# Side-chain swaps in a nanobody against a TlpA family reductase

The target was a TlpA family protein disulfide reductase from Fulvivirgaceae, possibly a single domain of the full protein.

Target sequence: MIKKITFIAGIFFAMFFDVNAQESVEIIKFDRLESLINDKEGKVKIINFWATWCGPCVKELPHFEAAREEFSGKVSVNLISLDFADQLSKVNRFVQKKALKSDIYLLDEIDYNSWIDKVDKSWTGAIPATLIINEKTGERKFVESELEEKELYSLIQDFLSKS

Starting nanobody: EVQLVESGGGLVQPGGSLRLSCAASGFTFKYYLESWVRQAPGKGLEWVSYINSEDGETNYADSVKGRFTISRDNSKNTLYLQMNSLRAEDTASYYCARIGYSPGGTTVWGQGTLVTVSS

In silico complex, binder last:
Amino acid sequence: MIKKITFIAGIFFAMFFDVNAQESVEIIKFDRLESLINDKEGKVKIINFWATWCGPCVKELPHFEAAREEFSGKVSVNLISLDFADQLSKVNRFVQKKALKSDIYLLDEIDYNSWIDKVDKSWTGAIPATLIINEKTGERKFVESELEEKELYSLIQDFLSKS
Amino acid sequence: EVQLVESGGGLVQPGGSLRLSCAASGFTFKYYLESWVRQAPGKGLEWVSYINSEDGETNYADSVKGRFTISRDNSKNTLYLQMNSLRAEDTASYYCARIGYSPGGTTVWGQGTLVTVSS
């Protein structure tokens, strides 16, 4: 006796699968940035200032992502967006599209003259700009220009060798 | 040395219009973002709009979207803000700024122009 199994075609309501919510970039004020700059974890710290509307900034971002991976455990990479806070959704979409994995913050401090000198007295306020700090020795360097991959790696290696 | 001078502020009734100008002098050859920022009495700075010198991209704060239009006349090195359907909450000092990017850029602010929206 062969039992026929009849499949009843039911309407499957597709249950919404929980997609991992996009993590929103943290909006910070200068006091939080100052804490990031002054934290001491015994690493080489990179603080890069960028914005989604800055072509040269965007062009260099892959170099910082590669450095984060290459020097994992020895270097911390912090990407500080100067996009306006009203444009947070644009920054979030950009971070997702570019698959940026570094620590990323949006600095909501549009009175630039009140704080840029506190980062580095030589800074004119232009981006891209990069601050490199050896947290062990206190040595620092500020670069107010786009960095090529070779230049960035040489700076990091130089800072690491001085430990 | 780059200097920015705003003009066109004044007293206007709700629903009215004004056009702000920002004349730049001492131009550099850098890429920059041009922006309008406002400060209501007793409040902090609020970003209003920008236009990017590199590609002409414009963006607006949600509070002004659809009512304000940013534009530029390159031949006059002048930035404009057309403000329509003005509301009492638009009362502020309006500043223009250039935010430099690429080597040799700098950030420059104008002195501001007062817009008062009142009956």

The target's site comprised loops bearing Trp53, Phe84, Ile110 and Thr124 to Ile127, together with helical residues such as Pro56, Lys90 and Tyr112. The binder was a 119-residue nanobody, numbered here sequentially and not by an antibody scheme. All structures and binding effects below were computed, not measured. Each variant was built from the incumbent, the best design so far, and compared with it.

## Variant 1: T107S

Following T107S, the complex was predicted to be less stable. In the binder's CDR3, Thr107 had packed against target Tyr112 and shared a backbone hydrogen bond with Thr124. Serine traded these for packing and a hydrogen bond at Gly125, suggesting that threonine's methyl group helped seat the loop.

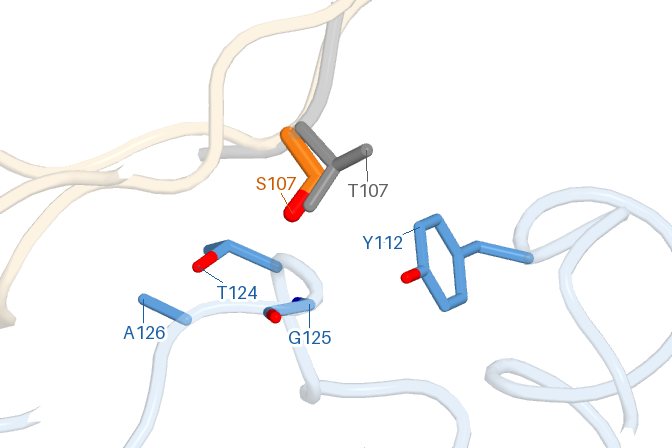
T107S near target Tyr112, Thr124 and Gly125, with the old side chain gray, the new one orange and target residues blue. Each close-up shows one of several predicted models, with close polar atoms joined by dashes; a bond that most other predictions lack is treated as absent in the text.

## Variant 2: N52T, S102L and T107Y

Once N52T, S102L and T107Y were made, the binder was expected to grip far more loosely. The original residues had hydrogen-bonded to the target backbone at Trp53, Ile127 and Thr124, respectively. Bulkier side chains may have crowded CDR3, but the variant had no reliable pose, and no single swap could be blamed.

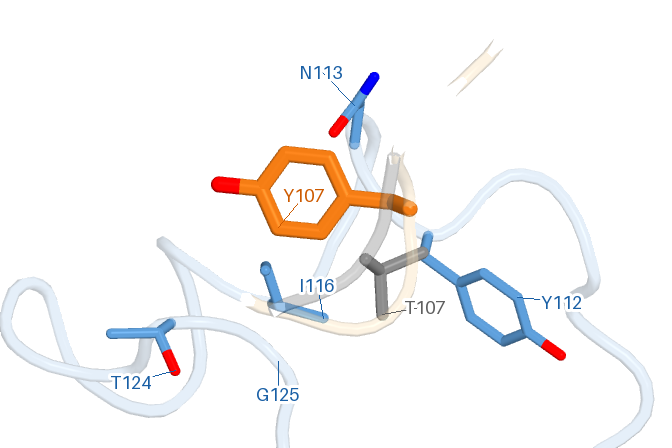
T107Y near target Tyr112, Ile116 and Thr124.

## Variant 3: I99M

Carrying I99M, the nanobody was a weaker predicted binder. Methionine reached target Trp53 and Tyr112 from CDR3 just as isoleucine had, but binder Tyr50 lost its packing on Trp53. The stiffer, branched isoleucine may have supported this aromatic cluster better.

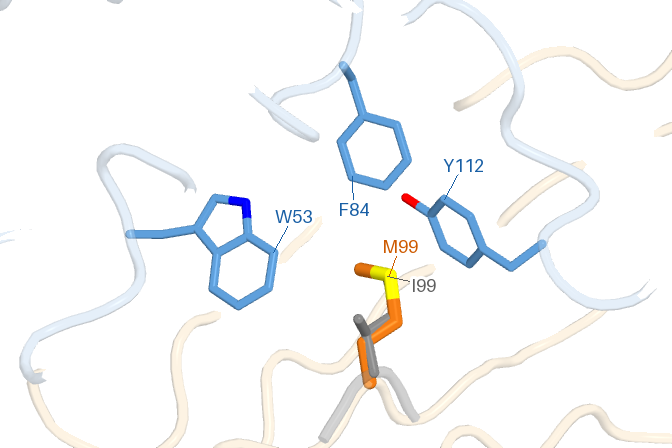
I99M beside target Trp53, Phe84 and Tyr112.

## Variant 4: I99E, Y101G and T106Y

The model suggested that I99E, Y101G and T106Y together greatly loosened binding, and it gave no dependable pose. Binder Ile99 had lain against target Trp53 and Tyr112, Tyr101 had covered Trp53, Cys54 and Pro56, and Thr106 had hydrogen-bonded to the Thr124 backbone. Putting a charge among aromatic rings and deleting a large side chain were both plausible costs.

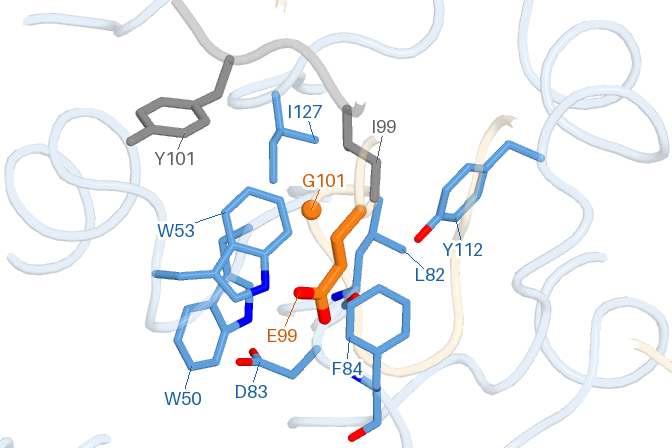
Y101G and I99E, laid onto the earlier design's pose, near target Trp53, Phe84, Tyr112 and Ile127.

## Variant 5: S35W

The S35W variant's predicted affinity decreased. In CDR1, binder Ser35 had only grazed target Phe84. Tryptophan packed against Phe84 and Ile110, but binder Asn59 lost its packing on target Gln87. The large indole may have gained its contacts by shifting the rest of the interface.

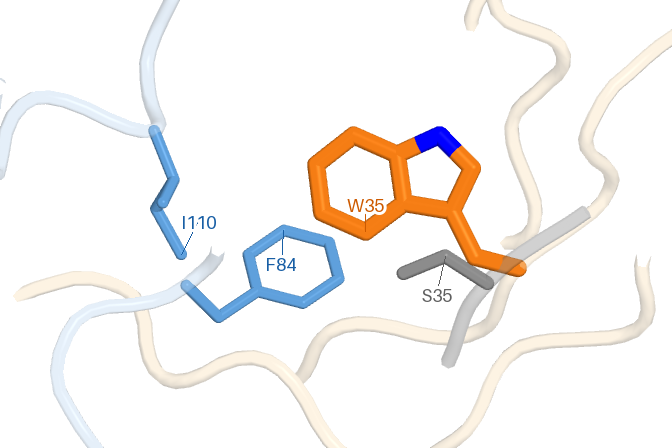
S35W beside target Phe84 and Ile110.

## Variant 6: L33Q and E54D

Introducing L33Q and E54D sharply decreased predicted affinity and left the pose uncertain. Binder Leu33 had packed on target Trp53 and Phe84, while Glu54, in CDR2, had merely brushed Gly55. A polar amide probably suited those rings poorly, although the swaps were not separated.

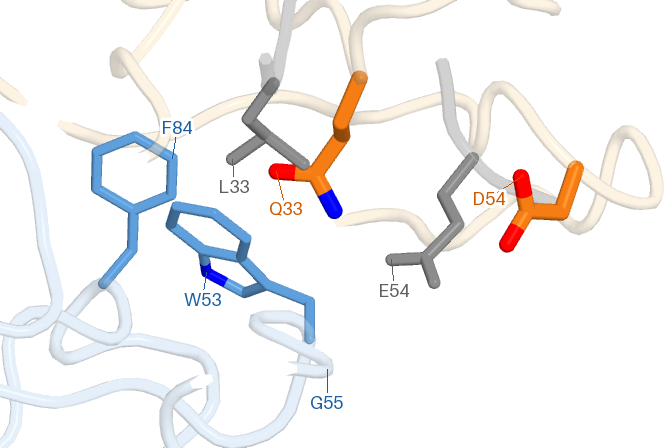
L33Q and E54D near target Trp53, Gly55 and Phe84.

## Variant 7: L33F, N52M and G100W

Following L33F, N52M and G100W, the modeled complex was far less stable, with no trustworthy pose. Phenylalanine kept binder position 33 hydrophobic, but methionine could not reproduce the side-chain hydrogen bonding of asparagine at target Trp53. Tryptophan also added bulk where binder Gly100 had lightly touched target Ala126 and Ile127. Either of the latter swaps could have been disruptive.

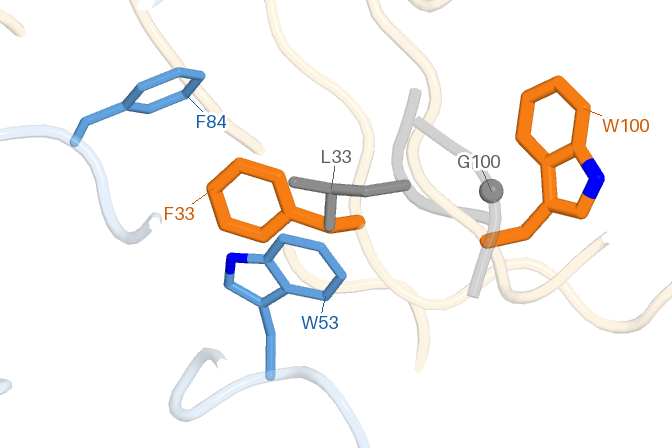
G100W and L33F near target Trp53 and Phe84.

## Variant 8: E34D

Once E34D was made, the binder was expected to grip more tightly, and it became the incumbent. Neither side chain at this CDR1 position made steady contact with the target. Elsewhere, binder Asp62 gained a backbone hydrogen bond to target Asp86, though this brought like charges close. The benefit was presumably indirect.

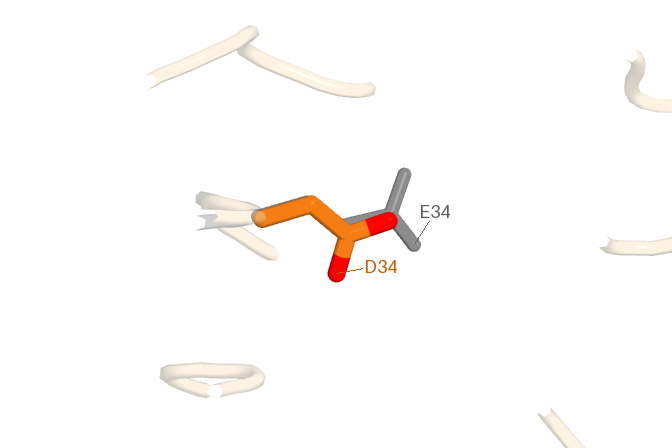
E34D, with no target residue close enough to draw.

## Variant 9: F29D and L33F

Carrying F29D and L33F, the nanobody was a stronger predicted binder, and both swaps were carried forward. CDR1 position 29 stayed clear of the target, while Phe33 took over leucine's packing on target Trp53 and Phe84. Binder Ser35 now packed on Phe84, Tyr101 hydrogen-bonded to the Trp53 backbone, and Asn59 exchanged packing for a hydrogen bond at Gln87. These gains may have outweighed losing the binder's Tyr50 packing on Trp53 and Asp62 bond to Asp86. Neither swap could be credited alone.

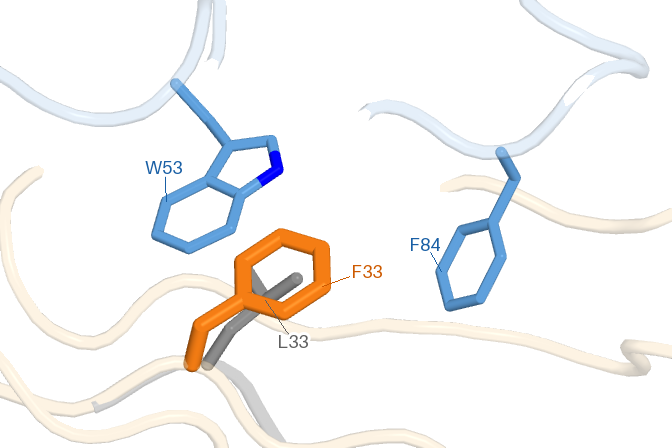
L33F beside target Trp53 and Phe84.

## Variant 10: E54Y

The modeled complex suggested that E54Y left binding about the same, so the incumbent stayed. Binder Glu54 had by now been hydrogen-bonded to the backbone of target Gly55, whereas tyrosine packed on Gly55 and Pro56. The two interactions were apparently of similar value.

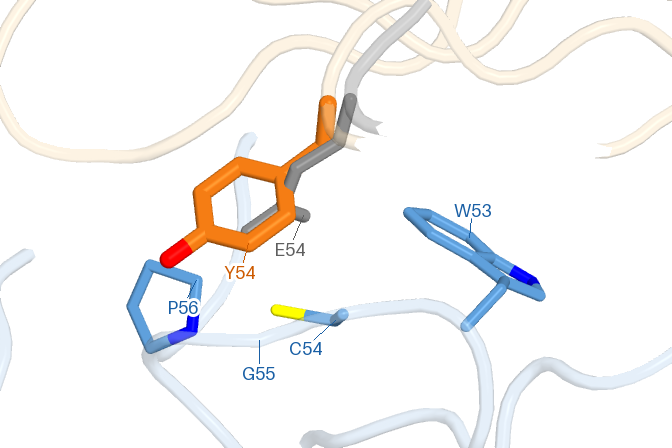
E54Y beside target Gly55 and Pro56.

## Variant 11: S35F

The S35F variant's predicted affinity was roughly maintained, and the swap was not kept. Phenylalanine retained serine's packing on target Phe84 and also reached Tyr112. In the binder's framework, Trp47 gained a hydrogen bond to target Asp86, but Trp109 lost Tyr112. As with tryptophan here, a ring seemed to redistribute contacts without net benefit.

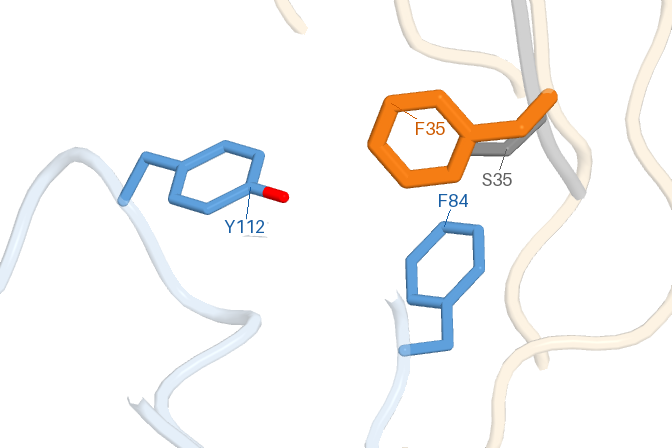
S35F beside target Phe84 and Tyr112.

## Variant 12: S102Q and P103K

Introducing S102Q and P103K greatly decreased predicted affinity. Binder Ser102 had nestled against target Ala126, Ile127, Pro128 and Glu144, hydrogen-bonding to the backbone of Ile127, Pro128 and Ser145. Glutamine only skimmed Ala126, although Lys103 packed on Ser145, which proline had scarcely reached. Binder Gly100 also lost its backbone bond to Ile127, Thr107 its packing on Gly125, and Trp109 its packing on Tyr112. The close fit of CDR3 probably depended on the small serine, the rigid proline or both.

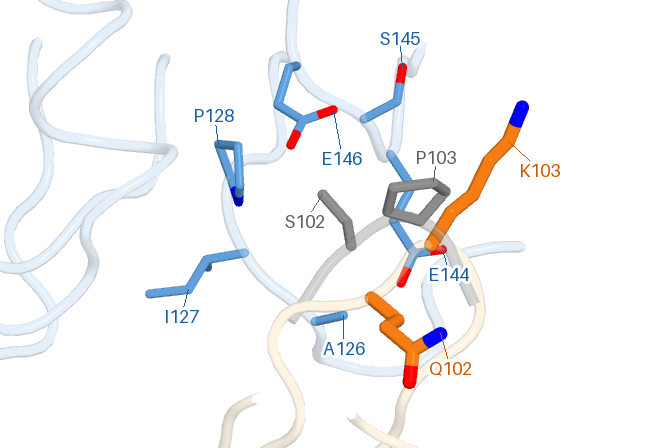
S102Q and P103K near target Ala126, Ile127, Glu144 and Ser145.

## Variant 13: F33L, E54Y and T106Q

Following F33L, E54Y and T106Q, the complex was predicted to be more stable, making this the incumbent. The restored binder Leu33 still packed on target Trp53 and Phe84. Tyr54 gave up glutamate's bond to Gly55 and made no steady contact, while Gln106 packed on Thr124, which threonine had by then only brushed. Binder Tyr101 gained packing on Ile127 but lost its bond to Trp53, Asn59 reverted to packing on Gln87, and Ser102 stopped packing on Ala126. Because E54Y alone had been neutral, the gain probably involved one or both of the other swaps.

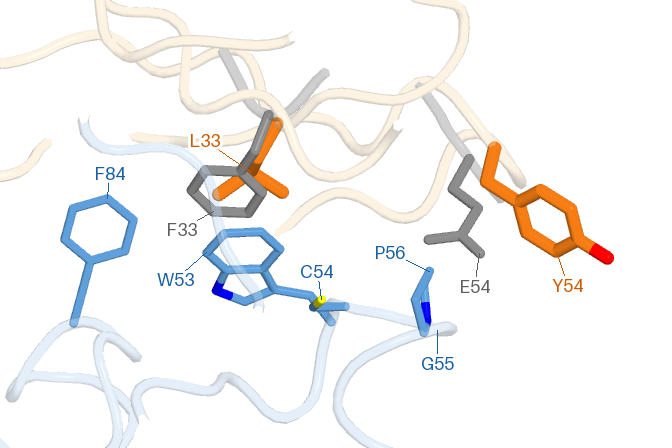
F33L and E54Y near target Trp53, Gly55, Pro56 and Phe84.

## Variant 14: Y50S and N52G

Once Y50S and N52G were made, the expected grip was far looser, and no convincing pose emerged. In CDR2, binder Tyr50 had packed on target Trp53 and Phe84 and hydrogen-bonded to Lys90, while Asn52 had bonded to the Trp53 backbone. Serine and glycine were probably too small to replace these contacts.

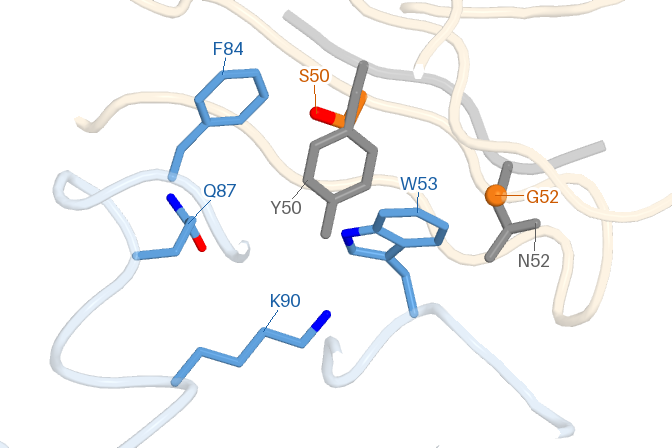
Y50S and N52G near target Trp53, Phe84 and Lys90.

## Variant 15: T107K

Carrying T107K, the nanobody was a far weaker predicted binder. Lysine still packed on target Tyr112 but lost threonine's hydrogen bonds to Thr124 and Gly125 and its packing on Gly125. Binder Leu33, Gly100 and Gln106 also lost their contacts with Phe84, Ile127 and Thr124, respectively. Taken with the serine and tyrosine variants, this suggested a space suited to a compact, branched residue.

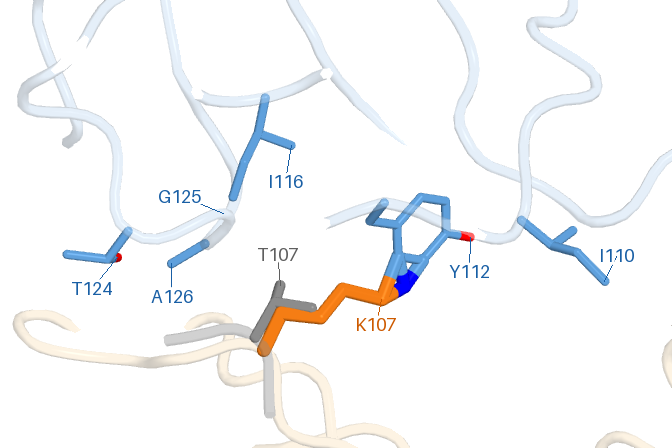
T107K near target Tyr112, Thr124 and Gly125.

## Variant 16: E57D and Q106E

The modeled complex suggested that E57D and Q106E greatly loosened binding. In CDR2, binder Asp57 preserved glutamate's salt bridge with target Lys90, while Glu106 made only glancing contact with Thr124, where glutamine had packed. A shorter reach or the added charge may have mattered, but the contacts did not explain so large a loss.

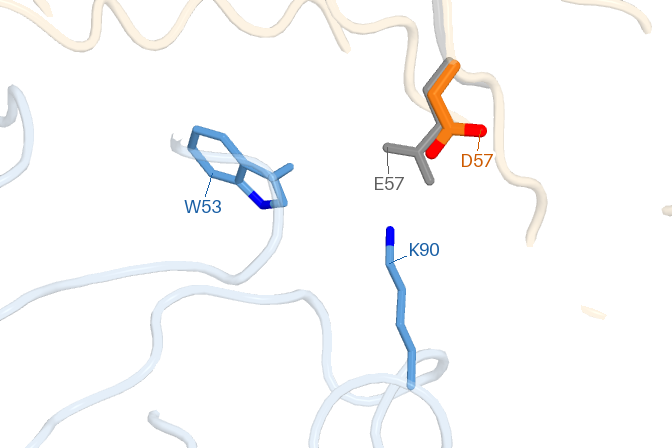
E57D near target Trp53 and Lys90.

## What this target wants from a binder

The best design was variant 13, which differed from the start by F29D, E34D, E54Y and T106Q. It was predicted to bind far better than the starting nanobody, with a confidently modeled interface.

Final nanobody: EVQLVESGGGLVQPGGSLRLSCAASGFTDKYYLDSWVRQAPGKGLEWVSYINSYDGETNYADSVKGRFTISRDNSKNTLYLQMNSLRAEDTASYYCARIGYSPGGQTVWGQGTLVTVSS

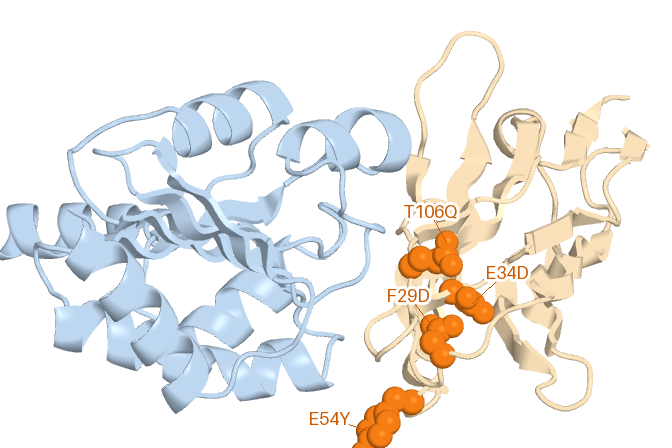
The final complex, with the target pale blue, the binder pale orange and side chains differing from the start as orange spheres.

The predictions favored hydrophobic cover for target Trp53, Phe84 and Tyr112, supplied by binder Leu33 (or phenylalanine), Tyr50, the branched Ile99 and Tyr101. Framework residues Val37, Leu45, Trp47 and Trp109, which were never varied, extended this cover across target Phe84, Ile110 and Tyr112. Binder Asn52 and Glu57 provided polar anchors at the Trp53 backbone and Lys90.

Along target Thr124 to Ile127, the models favored a close-fitting CDR3, with small Gly100 and Ser102, uncharged Gln106 and threonine at 107. The best design also carried aspartates at binder positions 29 and 34, away from the target, while position 54 accepted glutamate or tyrosine.

The predictions argued against replacing binder Thr107, placing methionine at 99 or putting tryptophan at 35. Less certainly, since those swaps came in groups, they discouraged polar residues at 33 and 99, truncations at 50, 52 and 101, bulk at 100 and 102, and pairing Asp57 with Glu106.